# A helical minibinder on a CsoR family regulator

The surface covered by this binder was mostly helical, a stretch of hydrophobic and small side chains with charged residues along its edges. It belonged to a CsoR family transcriptional regulator from Bacillota, and the binder was a two-helix protein of 69 residues. Every structure and binding effect described here was predicted by computation, not measured.

Target sequence: MEHMNHDMHKHTHRENQEIIDLINRLNRLEGQVRGIKTMVESDVYCDDILIQVAAVKSALDAFASQLFAQHIKTCVVRDIQAGKAEIVDELMTTVKRLTR

Starting binder: PSEEERKALEKEKAALLEEISALLDEIDAIFEKFDNGDLSGYTFREMWDTIYELLEKIGKAIRPQQKLQ

A model of the two together, with the target as the first chain:
């Protein structure tokens, strides 16, 4: 248990890779937001900043899509195949929150 | 009577699961297109609206509501 570093690399290779991909997307997003902060501090032309804001929004959308697709494949297929409709209601609520 | 009823319910459940699987495949295909940058005219909003509609169909399909008749 305390020596589980090898276990994570071994048993969850696909899950670890998916987690790594998600974290890499977030790391890029963090840098992009930090870049926006620097542009504001440097009094960069507002339109150029807003272009970067649009890029961050697009990257967040891609992240949300990837995370939601993983969620559907992992949890929803199990529950839906068991006829548990409540998970569908939860997913629809999440989609509404993502599209407000 | 109950044996025949059970058989009919199992067939109906199998058909329902097949329909649900097809809807899930449509959802996966939409995410794949979005992830590949091939939106084919979809905006981000339109993609999620389509996902919502497909989820709604899945919910209606699996919700027996004693309407499973």
């Amino acid at each position: 248990m305390e020596h589980m570093n090898h276990d994570m690399h071994k048993h969850t290779h696909r899950e670890n890779q998916e987690i790594i991909d998600l974290i890499n997307r977030l790391n890029r997003l963090e840098g992009q937001v930090r870049g926006i902060k620097t542009m504001v501090e440097s009094d960069v032309y507002c339109d150029d900043i807003l272009i970067q804001v649009a890029a961050v929004k697009s990257a967040l959308d891609a992240f949300a899509s990837q995370l939601f697709a993983q969620h559907i494949k992992t949890c929803v297929v199990r529950d839906i195949q068991a006829g548990k409709a409540e998970i569908v209601d939860e997913l629809m609520t999440t989609v509404k929150r993502l599209t407000r | 009577p109950s044996e025949e009823e059970r058989k009919a319910l199992e067939k109906e459940k199998a058909a329902l699961l097949e329909e649900i699987s097809a809807l899930l495949d449509e959802i996966d295909a939409i995410f794949e297109k979005f992830d590949n940058g091939d939106l084919s005219g979809y905006t981000f909003r339109e993609m999620w609206d389509t996902i919502y509609e497909l989820l709604e169909k899945i919910g209606k399909a699996i919700r027996p509501q004693q309407k499973l008749q």

Each design added mutations to the working design, the best binder so far, and was compared with it.

## The middle of the interface

The first design carried F31M, replacing a phenylalanine in the binder's first helix that lay against the target's Ser65, Phe68 and Ala69. By the model, it was about as likely to bind as the start, and it was not kept. Methionine touched the target's Ala62 instead, while binder Leu24 gained contacts that may have compensated.

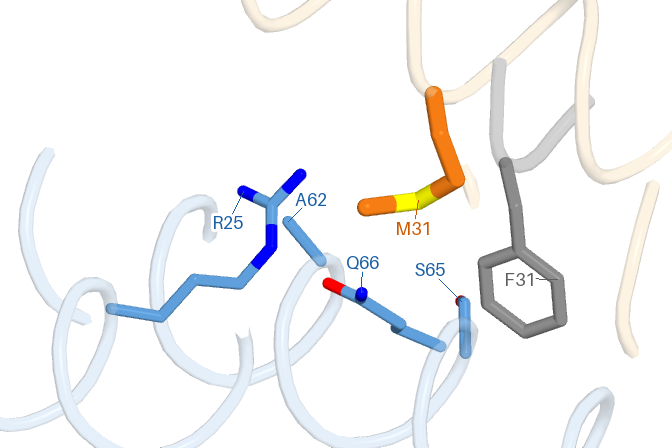
F31M near target Arg25, Ala62, Ser65 and Gln66, with the old binder laid onto the new pose (old side chain gray, new orange, target residues blue). These views use one predicted model apiece and draw its polar contacts as dashes; the description keeps to bonds found in a majority of the models.

In L24F/R45Q, binder Leu24 had only grazed the target's Ile72 and Val77, while Arg45 had hydrogen-bonded to the backbone of target Thr99. The predicted chance of binding hardly moved, so the start remained the working design. Phe24 settled against the target's Ile72, Val76 and Ile80, but Gln45 lost the hydrogen bond. A gain and a loss may have cancelled.

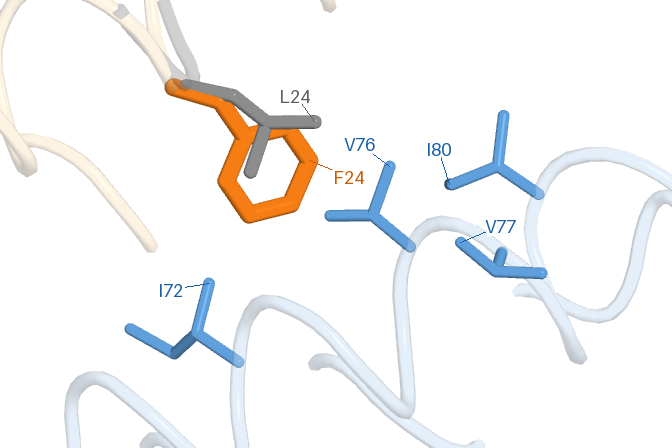
L24F with target Ile72, Val76, Val77 and Ile80.

L24F/W48Q paired the same phenylalanine with a mutation in the second helix, where Trp48 had spanned the target's Ala64, Ser65, Phe68, Val95, Leu98 and Thr99. The model found this design far less likely to bind and could not place it with confidence. Since Phe24 had been tolerated before, losing the broad tryptophan ring was the probable cause.

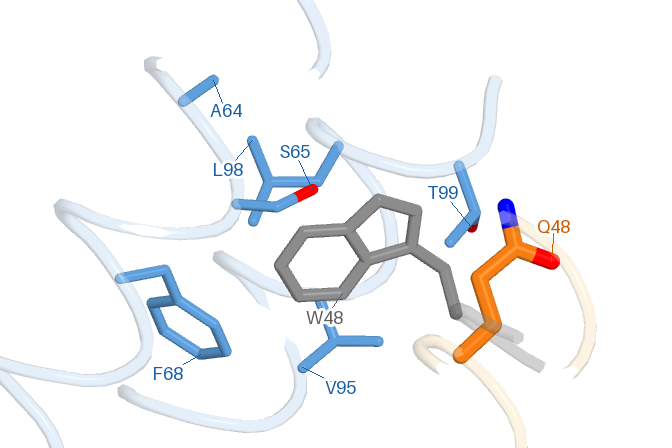
W48Q with target Ala64, Ser65, Phe68, Val95, Leu98 and Thr99.

F31L/F34M replaced two binder rings, Phe31 on the target's Ser65, Phe68 and Ala69, and Phe34 on its Asp61 and Ala62. Binding became far more likely in the model, making this the working design. Leu31 kept its predecessor's partners, Met34 touched target Ser65, and binder Asp35 gained hydrogen bonds involving backbone atoms with target Arg25 and Ser65. Slimmer side chains may have let the helix seat better, though neither mutation could be credited alone.

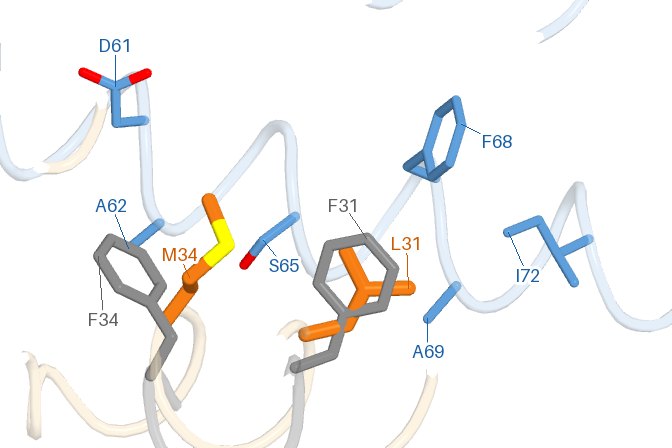
F31L/F34M with target Asp61, Ala62, Ser65, Phe68, Ala69 and Ile72.

## The target's loop and the central helix

L31Q/I62L changed the new leucine on the target's Ser65, Phe68 and Ala69, along with Ile62, which touched target Ile80 and Ala85. This design was predicted to be far less likely to bind. Gln31 retained Ala69 and hydrogen-bonded to target Lys73, but left Ser65 and Phe68, while Leu62 retained only Ala85. Binder Asp35 lost its new hydrogen bonds. A polar amide probably suited the surface at position 31 poorly.

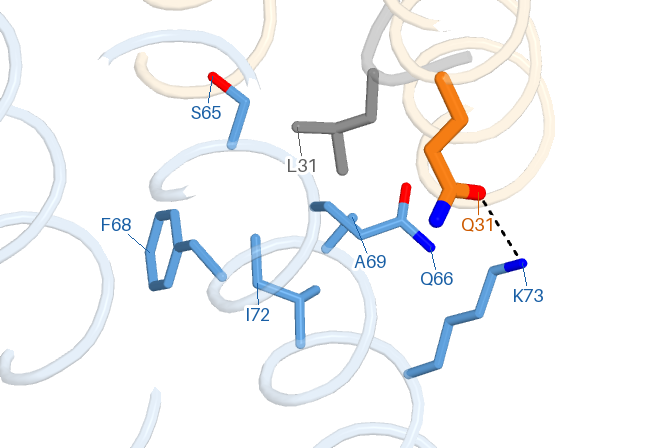
L31Q with target Ser65, Phe68, Ala69 and Lys73.

Next came E56K/I62L. Binder Glu56 had rested on the target's Met92, and Ile62 on its Ile80 and Ala85. The model rated the pair more likely to bind, and both were carried forward. Lys56 still touched Met92, and Leu62 lay against Ala85 and Gly83 of the target's loop. Either leucine's shape or the reversed charge could have helped, although no new salt bridge appeared. The result also pointed to Gln31 as the previous design's problem.

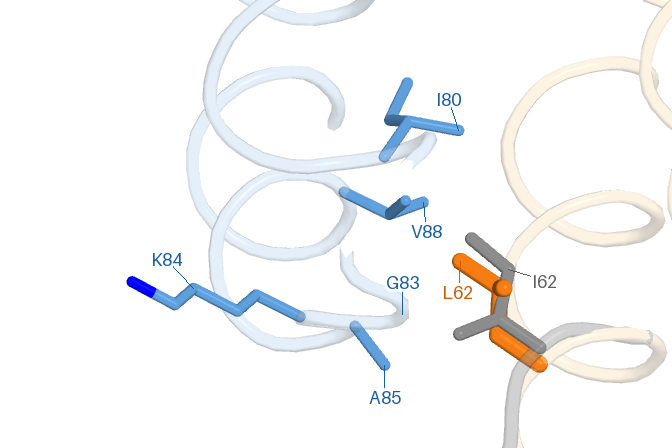
I62L with target Ile80, Gly83, Lys84, Ala85 and Val88.

P64A replaced a proline in the binder's second helix that had no steady contact with the target. The design was more likely to bind, by the model, and became the working design. Ala64 made no steady contact either, but binder Leu62 gained target Ile80, and binder Gln66 hydrogen-bonded to the backbone of target Gly83. Proline lacks the backbone NH that helices use, so alanine probably steadied this end of the helix and positioned its neighbors.

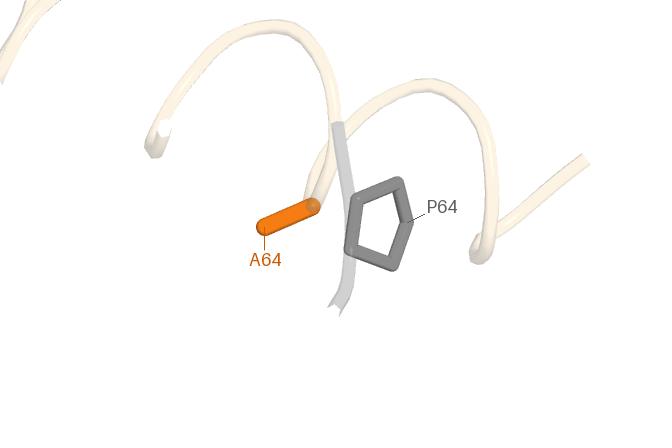
P64A, with no target residue close enough to be drawn.

## Along the binder's second helix

W48I returned to the tryptophan, which covered the target's Ala64, Ser65, Phe68, Val95, Leu98 and Thr99 and now also hydrogen-bonded to its Asp61. The modelled likelihood of binding fell sharply. Isoleucine reached only Val95, Leu98 and Thr99. Hydrophobicity alone was apparently insufficient, since the site seemed to need the ring's breadth and perhaps its NH donor.

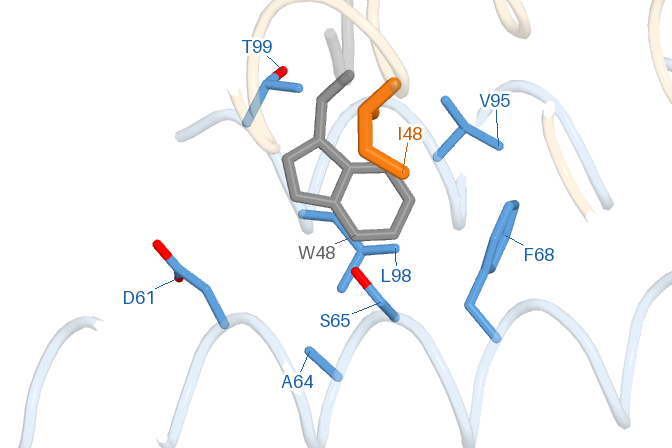
W48I with target Asp61, Ala64, Ser65, Phe68, Val95, Leu98 and Thr99.

Y52E/G59K introduced two charges. Binder Tyr52 had covered the target's Met92, Val95 and Lys96, whereas Gly59 had only brushed its Ala85 and Val88. The model judged the result less likely to bind. Glu52 formed a salt bridge with Lys96, and Lys59 formed one with target Asp89 while touching Val88, but position 52 lost Met92 and Val95. Salt bridges compete with water and may not have repaid that lost packing.

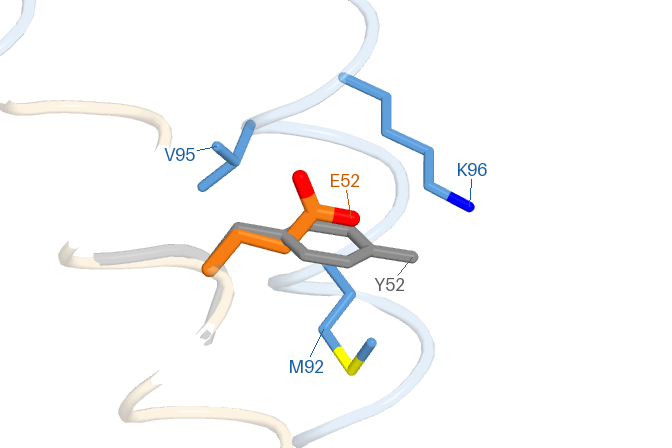
Y52E with target Met92, Val95 and Lys96.

## Around the target's central helix and its far end

In L31N/F44Q, amides replaced Leu31, on the target's Ser65, Phe68 and Ala69, and Phe44, on its Ser58, Asp61 and Ala62. Binding was far less likely according to the model. Asn31 moved to Ala62 and hydrogen-bonded to its backbone, while Gln44 kept Asp61 and hydrogen-bonded to Ser65. Again, new polar contacts seemed a poor exchange for nonpolar packing.

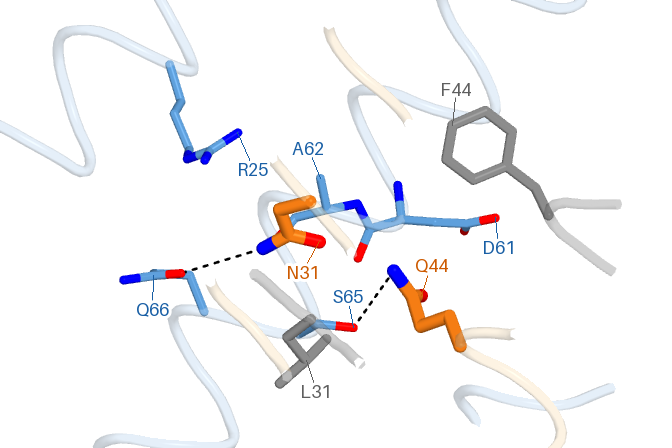
L31N/F44Q near target Arg25, Asp61, Ala62, Ser65 and Gln66, with the old binder laid onto the new pose.

Q66E altered the binder glutamine that hydrogen-bonded to the backbone of target Gly83. The model saw essentially no change in the chance of binding, and glutamine stayed. Glu66 had no steady target contact, suggesting that this peripheral bond contributed little.

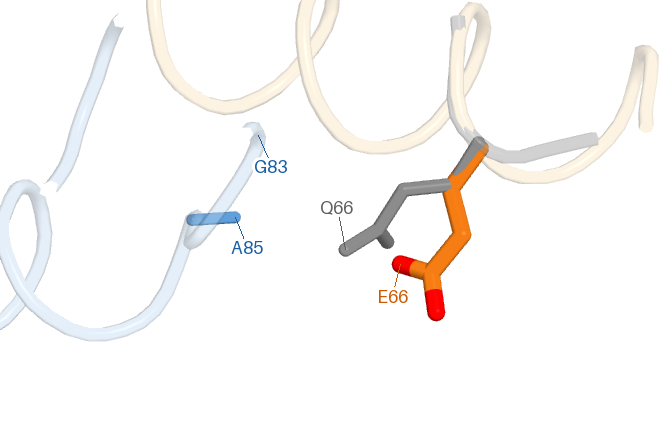
Q66E with target Gly83 and Ala85.

L31F/F44Q restored the original ring in place of Leu31, on the target's Ser65, Phe68 and Ala69, and again removed Phe44 from its Ser58, Asp61 and Ala62. This combination came out less likely to bind in the model. Phe31 added target Ile72, but Gln44 held only Asp61, and binder Asp35 and Trp48 lost hydrogen bonds. The decline was smaller than with Asn31, consistent with a nonpolar preference at position 31.

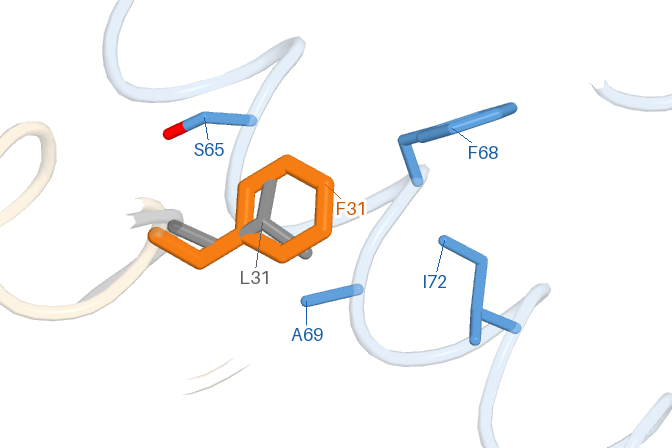
L31F with target Ser65, Phe68, Ala69 and Ile72.

## The patch around Ile80 and Met92 of the target

I20V shortened a binder side chain that by then only skimmed the target's Ile80. The design was predicted to be about equally likely to bind and was not adopted. Valine skimmed the same residue, so the missing carbon probably had little to do there.

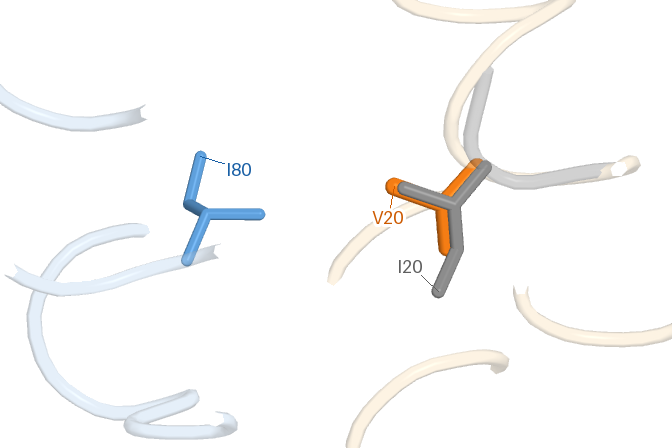
I20V with target Ile80.

L24K/L55Q replaced two binder leucines, Leu24 on the target's Val76 and Ile80, and Leu55 on its Leu91 and Met92. By the model, the design was far less likely to bind, and no reliable pose emerged. Putting charged or polar groups against these greasy surfaces was the likely cost, though the two effects could not be separated.

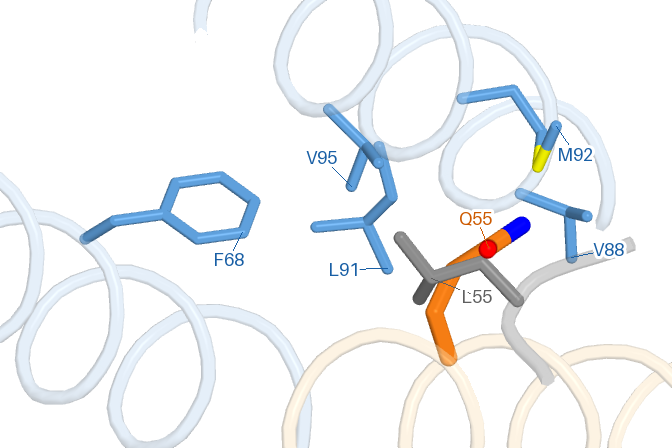
L55Q with target Phe68, Val88, Leu91, Met92 and Val95.

M34L/K56V changed Met34, which touched the target's Ser65, and Lys56, which touched its Met92. The computed likelihood of binding dropped. Both replacements kept those partners, so their own contacts did not explain the result. Elsewhere, hydrogen bonds from binder Asp35 to target Arg25 and from binder Trp48 to target Asp61 disappeared, perhaps because the branched side chains shifted the fit.

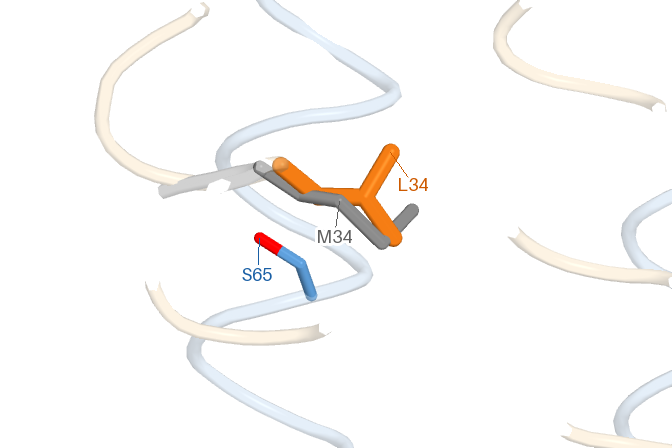
M34L with target Ser65.

L24E/L55F revisited the leucines on the target's Val76 and Ile80 and on its Leu91 and Met92. The model made this design far less likely to bind. Phe55 kept its partners and added target Ile72 and Val88, but Glu24 only grazed Ile80. A charge at position 24 was a plausible cause, as with lysine, although crowding by Phe55 remained possible.

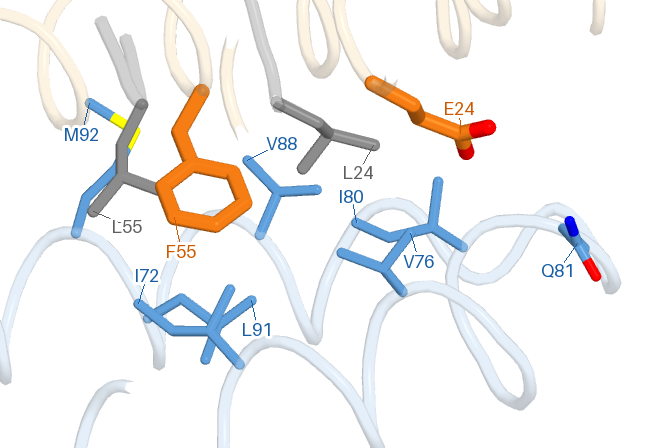
L24E/L55F with target Ile72, Val76, Ile80, Val88, Leu91 and Met92.

## The whole interface

The best design overall carried F31L/F34M/E56K/I62L/P64A. It was far more likely to bind than the start, by the model, and its interface was predicted with confidence.

Final binder: PSEEERKALEKEKAALLEEISALLDEIDAILEKMDNGDLSGYTFREMWDTIYELLKKIGKALRAQQKLQ

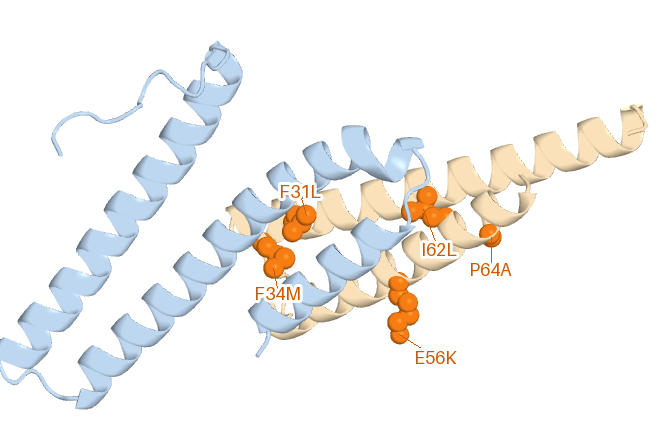
The final complex, with the target pale blue, the binder pale orange and side chains that differ from the start as orange spheres.

The predictions favored a largely nonpolar binder face anchored by Trp48, which bridged the target's Phe68 and Val95 surfaces. They favored leucine at 31 with methionine at 34 over target Ser65, where binder Asp35 could also bond to target Arg25. Mostly on evidence from paired mutations, they favored rings at 44 and 52, nonpolar side chains at 24 and 55, and Lys56 with Leu62. Helix-friendly alanine was preferred to proline at 64, while positions 20 and 66 tolerated conservative changes. The changes to avoid were shrinking Trp48, placing amides at 31 or charges at 24, and trading hydrophobic packing for hydrogen bonds or salt bridges.